Client: The target is a RelE/ParE family toxin from a bacterial type II toxin-antitoxin system: MARRIIWSKNALRDKVWILDYWFKKIGTKTYSRKLNKELKLAIQNLKHFPQMGRLLENTEIRFLVVDYYQIFYNFSDTEIRILHLWDSRRNPEDLIIEN

My starting binder is a nanobody: EVQLVESGGGVVQPGRSLRLSCAASGFTISDPSMHWVRQAPGKGLEWIGNIWGDGGTEYNPSLKSLVTISRDDSTNTLYLQMNSLRAEDTAIYYCARVNQGPREYTRVYWGKGTLVTVSS

This is the structural model for those sequences.
Amino acid sequence: MARRIIWSKNALRDKVWILDYWFKKIGTKTYSRKLNKELKLAIQNLKHFPQMGRLLENTEIRFLVVDYYQIFYNFSDTEIRILHLWDSRRNPEDLIIEN
Amino acid sequence: EVQLVESGGGVVQPGRSLRLSCAASGFTISDPSMHWVRQAPGKGLEWIGNIWGDGGTEYNPSLKSLVTISRDDSTNTLYLQMNSLRAEDTAIYYCARVNQGPREYTRVYWGKGTLVTVSS
């Protein structure tokens, strides 16, 4: 049975911020639309294949990479919870992932 | 063109060991991650484990003592060693490539699978 996708409030804000940032920076929605589509496609794979992401050491948190963005998530038998979207080009010491 | 071809399946008696192979072409298996996944009759996909580009491995805890994943970079081949096979290990076994990374978009490539039947 396929798992349900649950976006945390933090992850939703990350996505909105990222897509809006690129729209404002570029002046068109071309990249934002492509990025949103690829995020959706990557996340849909998790419904049947949640172990595809790399396990963050000493946690139950995994991540996928889409372009330069890390998608942090955890999962159960019934849910995939999207926890945070992070620009991998930023200082990793600024990354705080709440479970 | 990315291609994955599993082999080594067949009928095997309980308690025996079996090694499956996955021949990869169109990419280098050390650069991204490779996974083994199986599907028993009438069941969903069950992840067996994976090997990352740096050689690190991760296993399904329920199978960890029974399986070993390795690869041979010179032949671009992934292996699954299975020991102490049981009837519940009867399944179609798939290898999968998860391609992801900087300036890339996530893609999952599946082989066509190889059938393993564990029967007396």

What does the site look like?

Consultant: Every structure and outcome here is computed, not measured. The target offers a hydrophobic patch, Phe49 and Met52, covered by the binder's His35, Val37, Val98, Val108 and Trp110. The binder's CDR3 loop runs along target residues Leu64 to Tyr68 and reaches a helix bearing Lys34 and Glu38, while CDR2 faces the target's Arg54, Leu55 and Arg62. Numbering is sequential along each chain, and all mutations are in the binder.

Client: Is predicted binding diminished in the Val108Thr variant?

Consultant: Yes, diminished, so the start remains our working design. This CDR3 valine rests on the target's Phe49 and Met52, and with threonine the complex cannot be modelled reliably. Threonine has a similar shape, but its hydroxyl probably suits that greasy patch poorly.

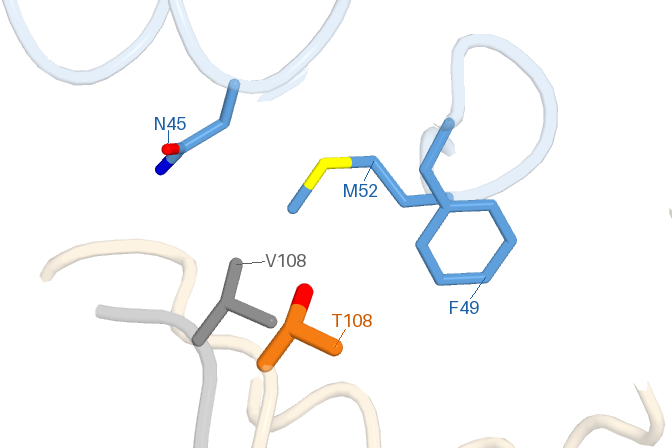
Val108Thr, with the old side chain in gray, the new one in orange, and target residues Asn45, Phe49 and Met52 in blue. In every panel, a dashed line is a polar contact in that particular model; the discussion ignores those that don't recur across predictions.

Client: How would you classify Pro102Val: is predicted binding increased, decreased or unchanged?

Consultant: Essentially unchanged, so proline stays. Both residues lie against the target's Tyr68, which suggests that CDR3 does not need the rigid proline ring here.

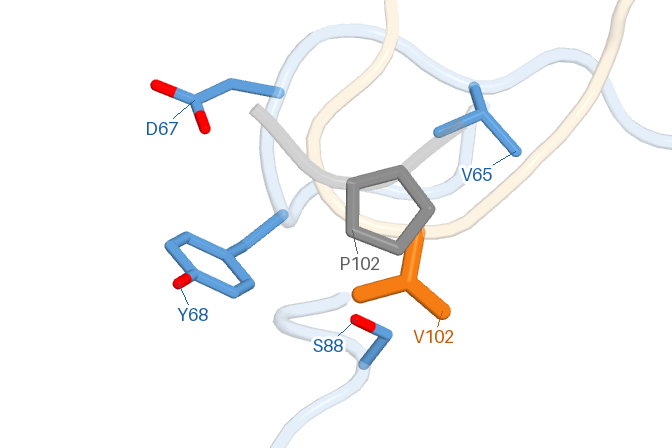
Pro102Val with target residues Val65, Asp67, Tyr68 and Ser88.

Client: Suppose Gly53Asp were present. Would you expect a poorer binder?

Consultant: No, a better one is predicted, and Asp53 joins the working design. The CDR2 glycine has no stable contact with the target, whereas aspartate forms a salt bridge with its Arg54. Offering that arginine a polar partner plausibly explains the gain.

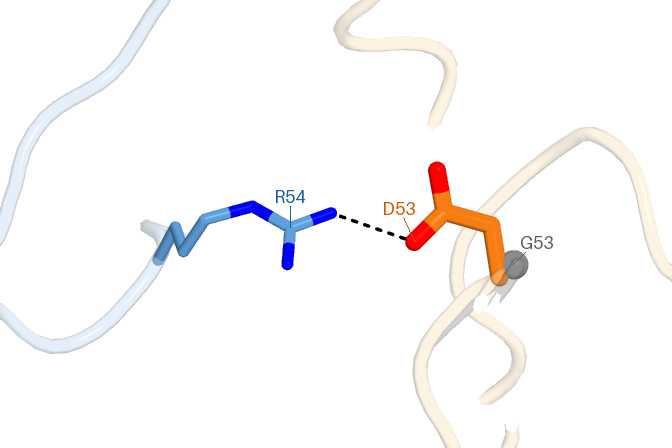
Gly53Asp with the target's Arg54.

Client: Is Tyr105Arg predicted to strengthen or weaken binding?

Consultant: It is predicted to weaken it, so tyrosine stays. This CDR3 residue lies across the target's Lys34, Glu38, Val66 and Asp67, and hydrogen-bonds to Asp67. Arginine keeps only Glu38, forming a salt bridge. Meanwhile the binder's Arg107 loses its own bridge to Glu38, and its Glu104 loses a backbone hydrogen bond to Asp67. The new arginine seems to compete for an acid already taken, while giving up the ring's broad coverage.

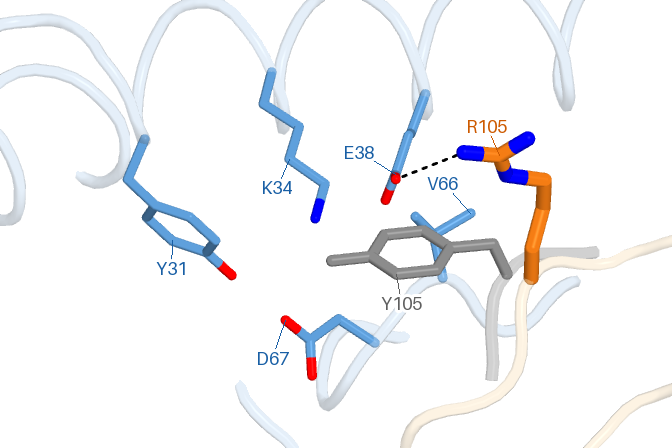
Tyr105Arg with target residues Lys34, Glu38, Val66 and Asp67.

Client: Can Asp53Asn be regarded as beneficial?

Consultant: No, it is predicted to be inconsequential, and Asp53 remains. Neutral asparagine only grazes the target's Arg54, yet does about as well without the salt bridge. The advantage over glycine may therefore owe less to charge than to a small polar side chain or a less flexible loop.

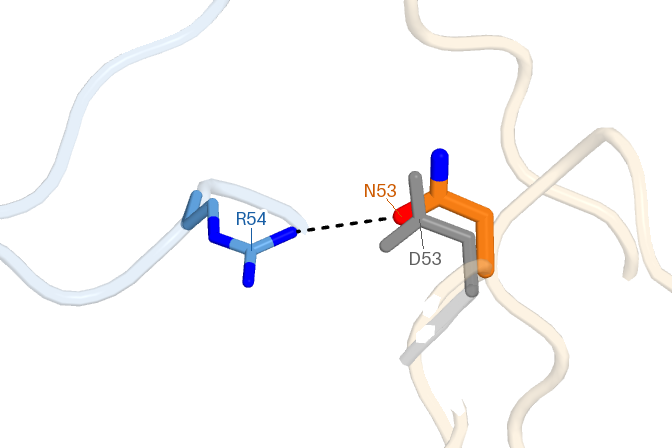
Asp53Asn with the target's Arg54.

Client: Is the Arg107Lys variant a poorer binder than the working design?

Consultant: Yes, poorer in the predictions, so arginine stays. In CDR3, Arg107 forms a salt bridge with the target's Glu38, while lysine finds no lasting partner. Positive charge alone appears insufficient; arginine's reach and forked hydrogen-bonding tip probably matter.

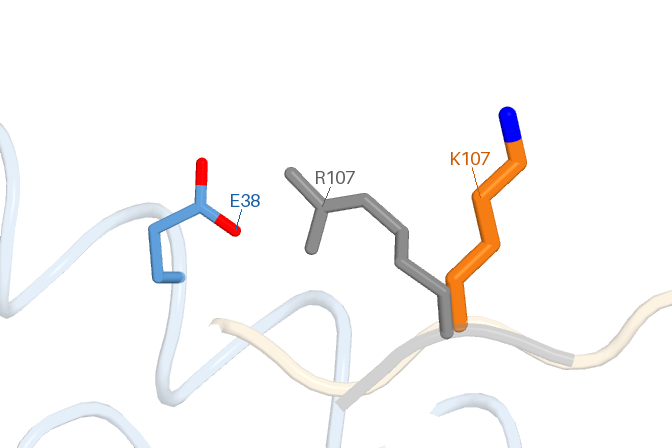
Arg107Lys with the target's Glu38.

Client: Is binding diminished with Val108Met?

Consultant: Yes, predicted binding is greatly diminished, and we keep valine. Its fit against the target's Phe49 and Met52 gives way to a complex too uncertain to interpret. Methionine is hydrophobic too, so I suspect its longer chain does not fit.

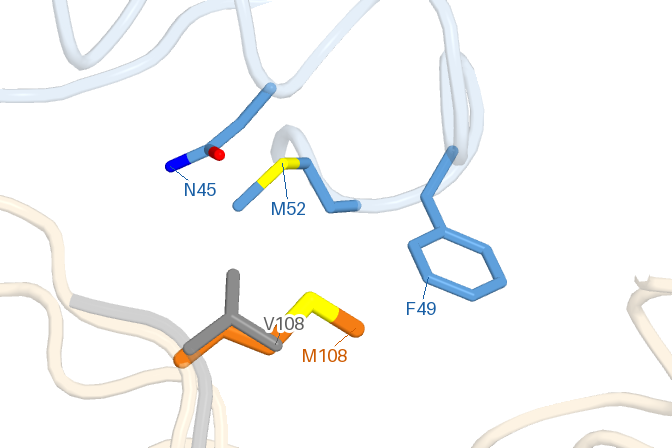
Val108Met with target residues Asn45, Phe49 and Met52.

Client: Would you class binding with Glu58Asp as increased, decreased or unchanged?

Consultant: Decreased, as computed, so glutamate stays. This CDR2 residue forms a salt bridge with the target's Arg62. Aspartate has the same charge but holds no contact, presumably because it is one carbon shorter. The binder's Tyr105 also loses touch with the target's Lys34.

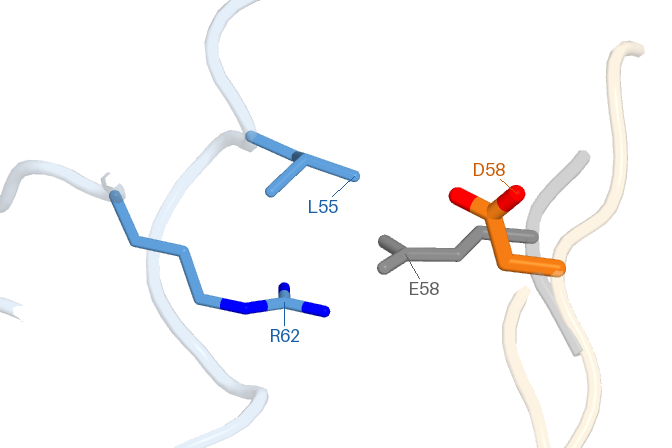
Glu58Asp with target residues Leu55 and Arg62.

Client: Suppose the binder carried Gln100Tyr. Would it become poorer?

Consultant: No, it is predicted to be about as good, and glutamine stays. In CDR3, Gln100 lightly brushes target residues Met52 to Arg54 and Phe63 to Val65. Tyrosine settles on the first stretch and hydrogen-bonds to the Met52 backbone. Binder Thr106 gains contact with target Leu64, but binder Tyr105 loses target Lys34, so the changes may cancel.

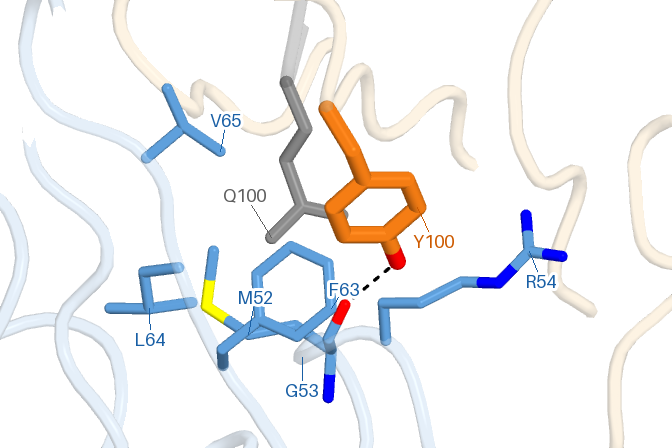
Gln100Tyr with target residues Met52 to Arg54 and Phe63 to Val65.

Client: Can Arg103Ile be considered beneficial for engaging the target?

Consultant: No, it is predicted to be detrimental, and is set aside. This CDR3 arginine leans on the target's Tyr68 and hydrogen-bonds to it, whereas isoleucine merely skims the neighbouring Asp67. Binder Tyr105 also stops packing against Asp67, although binder Thr106 gains target Met52. A branched, nonpolar residue may sit awkwardly beside this polar loop.

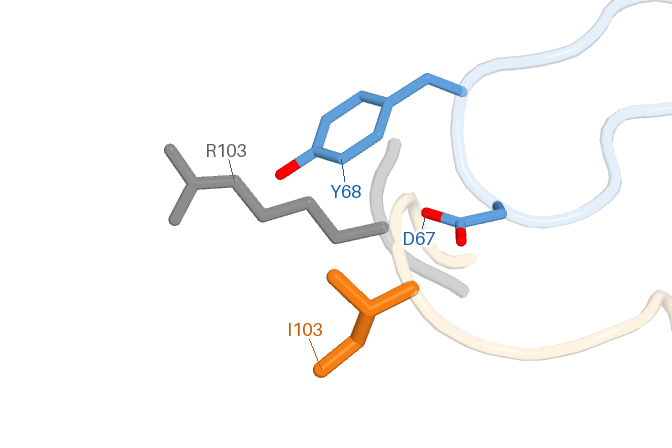
Arg103Ile with target residues Asp67 and Tyr68.

Client: Does Arg103Ser make a poorer binder than the working design?

Consultant: No, the prediction is an equivalent one, so Arg103 stays. Serine keeps contact with the target's Tyr68, and its backbone hydrogen-bonds to that of target Asp67. Arginine's length and charge thus seem dispensable, provided the residue stays engaged with this loop.

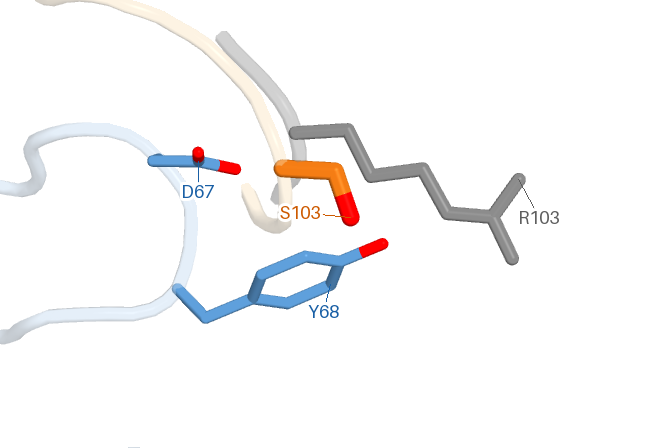
Arg103Ser with target residues Asp67 and Tyr68.

Client: Is binding diminished in the Val98Leu variant?

Consultant: Yes, a large loss is predicted, and valine remains. At the base of CDR3, Val98 presses on the target's Phe49 and Met52. With leucine, no trustworthy binding arrangement emerges. An extra carbon and different branching may be too much for a closely packed spot.

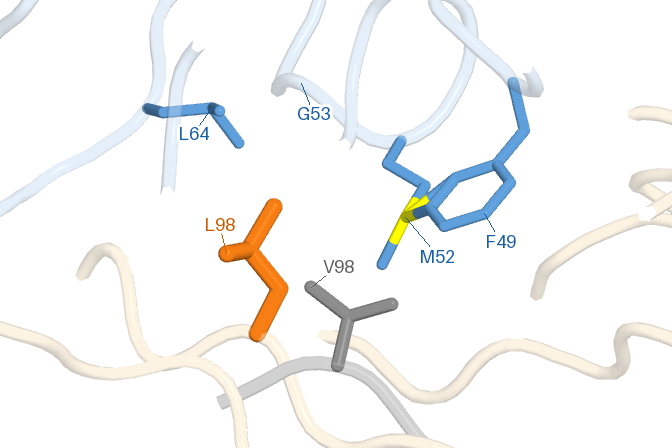
Val98Leu with target residues Phe49, Met52, Gly53 and Leu64.

Client: Classify Gly101Arg for me: increased, decreased or unchanged binding?

Consultant: Predicted binding is increased, so Arg101 joins Asp53 in the working design. Both glycine and arginine make only glancing contact with the target's Val65, which does not explain the gain. Nearby, binder Gln100 gains a hydrogen bond to the backbone of target Met52 and contact with target Leu64, while binder Thr106 meets target Ala42. Replacing a flexible glycine may help by shaping CDR3.

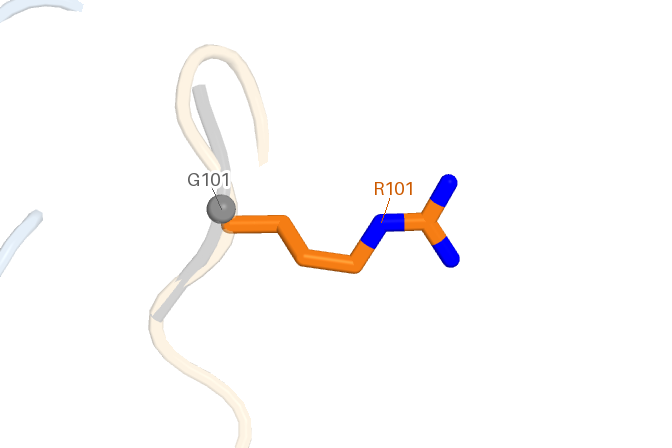
Gly101Arg, with no target residue close enough to be drawn.

Client: Is the Tyr105His variant a poorer binder than this working design?

Consultant: Yes, it is modelled as poorer, so tyrosine stays. Tyrosine spans the target's Lys34, Glu38, Val66 and Asp67, but histidine touches only Glu38. The binder's Gln100 and Arg103 also lose hydrogen bonds to the target's backbone. New contacts, binder Trp47 with target Phe49 and binder Pro102 with target Tyr68, apparently cannot compensate. As in the Tyr105Arg round, broad coverage seems to be what counts.

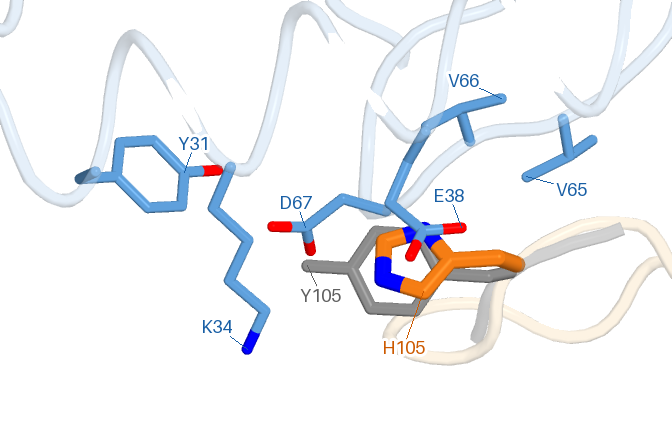
Tyr105His with target residues Lys34, Glu38, Val66 and Asp67.

Client: Suppose Arg107Phe were present. Would the binder be poorer?

Consultant: Yes, far poorer by prediction, and arginine is retained. The salt bridge to the target's Glu38 disappears, phenylalanine makes no consistent contact, and binder Thr106 loses target Ala42. A nonpolar ring is probably an unsuitable neighbour for that carboxylate.

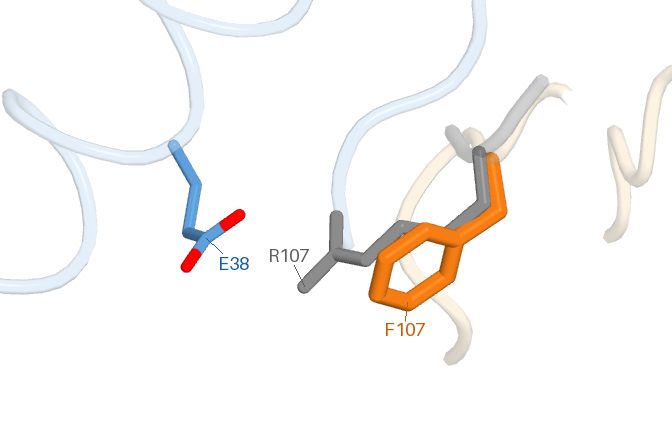
Arg107Phe with the target's Glu38.

Client: Is Pro102Ile expected to strengthen or weaken binding?

Consultant: Neither; predicted binding stays about the same, and so we keep proline. Here it just brushes the target's Val65 and Asp67, while isoleucine packs against its Val65 and Tyr68. Binder Gln100, however, loses its hydrogen bond to the backbone of target Met52, perhaps offsetting the added contact.

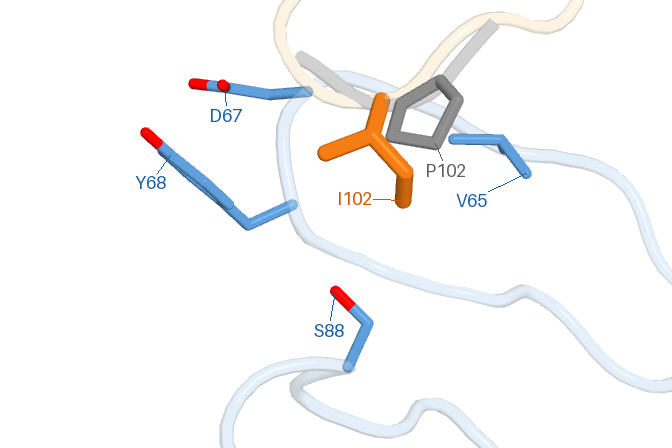
Pro102Ile with target residues Val65, Asp67, Tyr68 and Ser88.

Client: Could Arg107Ile count as beneficial?

Consultant: No, it is predicted to be strongly detrimental, so Arg107 stays. Isoleucine cannot form the salt bridge with the target's Glu38 and finds no steady alternative. Other contacts go too: binder His35 with target Met52, binder Gln100 with target Leu64, and the backbone bond between binder Arg103 and target Asp67. The bridge may help seat the wider interface.

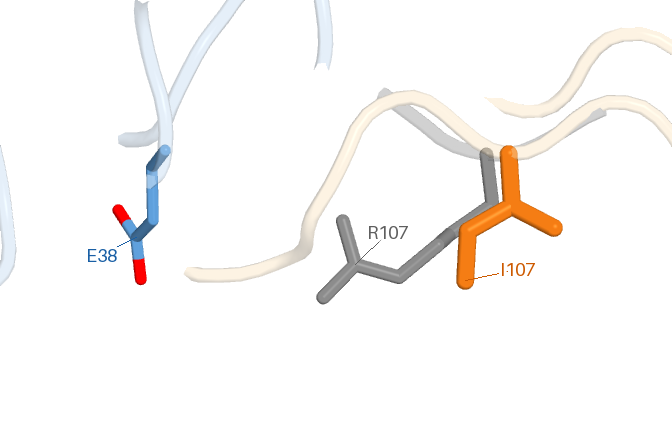
Arg107Ile with the target's Glu38.

Client: With Gly53Asp/Gly101Arg in place, does Val108Thr give a poorer binder than the working design?

Consultant: Yes, a much poorer one is predicted, and valine stays. Valine touches the target's Phe49 and Met52, but threonine keeps only Phe49. Binder His35 also loses Met52, and binder Thr106 loses target Ala42. Again, a hydroxyl appears to disturb the packing around this hydrophobic patch.

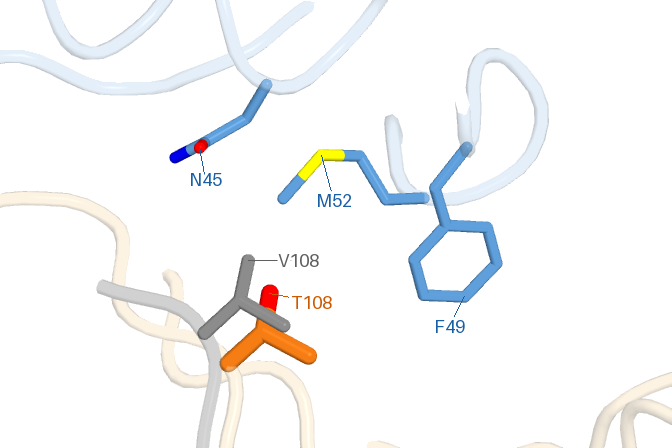
Val108Thr with target residues Asn45, Phe49 and Met52.

Client: Is binding diminished in the Trp52Tyr variant?

Consultant: No, predicted binding is enhanced, and Tyr52 enters the working design. Either ring at this CDR2 position lies against the target's Arg54, but tyrosine adds a hydrogen bond to the backbone of target Leu55, a plausible source of the gain. Elsewhere, binder Tyr105 gains a hydrogen bond to target Asp67, while binder Gln100 gives up its contact with target Leu64 and its bond to the backbone of target Val65.

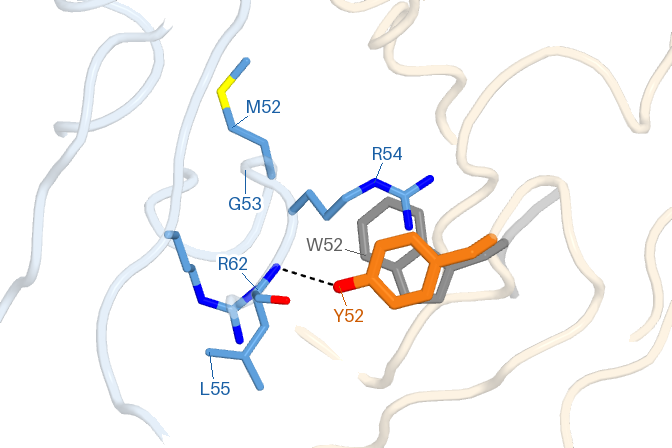
Trp52Tyr with target residues Met52, Gly53, Arg54, Leu55 and Arg62.

Client: Which design comes out best overall?

Consultant: Trp52Tyr/Gly53Asp/Gly101Arg, which is predicted to bind far better than the start and has a confidently modelled interface. Its sequence is: EVQLVESGGGVVQPGRSLRLSCAASGFTISDPSMHWVRQAPGKGLEWIGNIYDDGGTEYNPSLKSLVTISRDDSTNTLYLQMNSLRAEDTAIYYCARVNQRPREYTRVYWGKGTLVTVSS

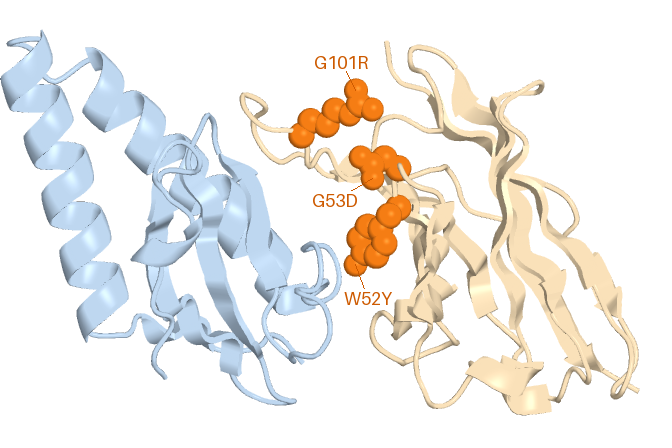
The whole final complex, with the target in pale blue, the binder in pale orange and the Trp52Tyr/Gly53Asp/Gly101Arg side chains as orange spheres.

Client: So what does this target want from a binder?

Consultant: The predictions favor compact hydrophobic residues, the binder's Val98 and Val108, against the target's Phe49 and Met52. They also favor a broad aromatic residue, binder Tyr105, spanning the target's helix and Asp67, and an arginine at binder position 107 to reach target Glu38. Backbone hydrogen bonds from CDR3 to the target's Val65 and Asp67 complete that side.

In CDR2, they favor tyrosine at 52 for packing plus a hydrogen bond, a small polar residue at 53 beside the target's Arg54, and glutamate at 58, long enough to reach the target's Arg62. In CDR3, arginine is preferred to glycine at 101, probably indirectly. Binder positions 100 and 102 tolerate the alternatives tried, and 103 accepts serine but suffers with isoleucine.

They argue against enlarging either valine, making position 108 polar, shortening Glu58, or replacing Tyr105 or Arg107. Even mutations that preserve charge or shape can cost predicted binding here.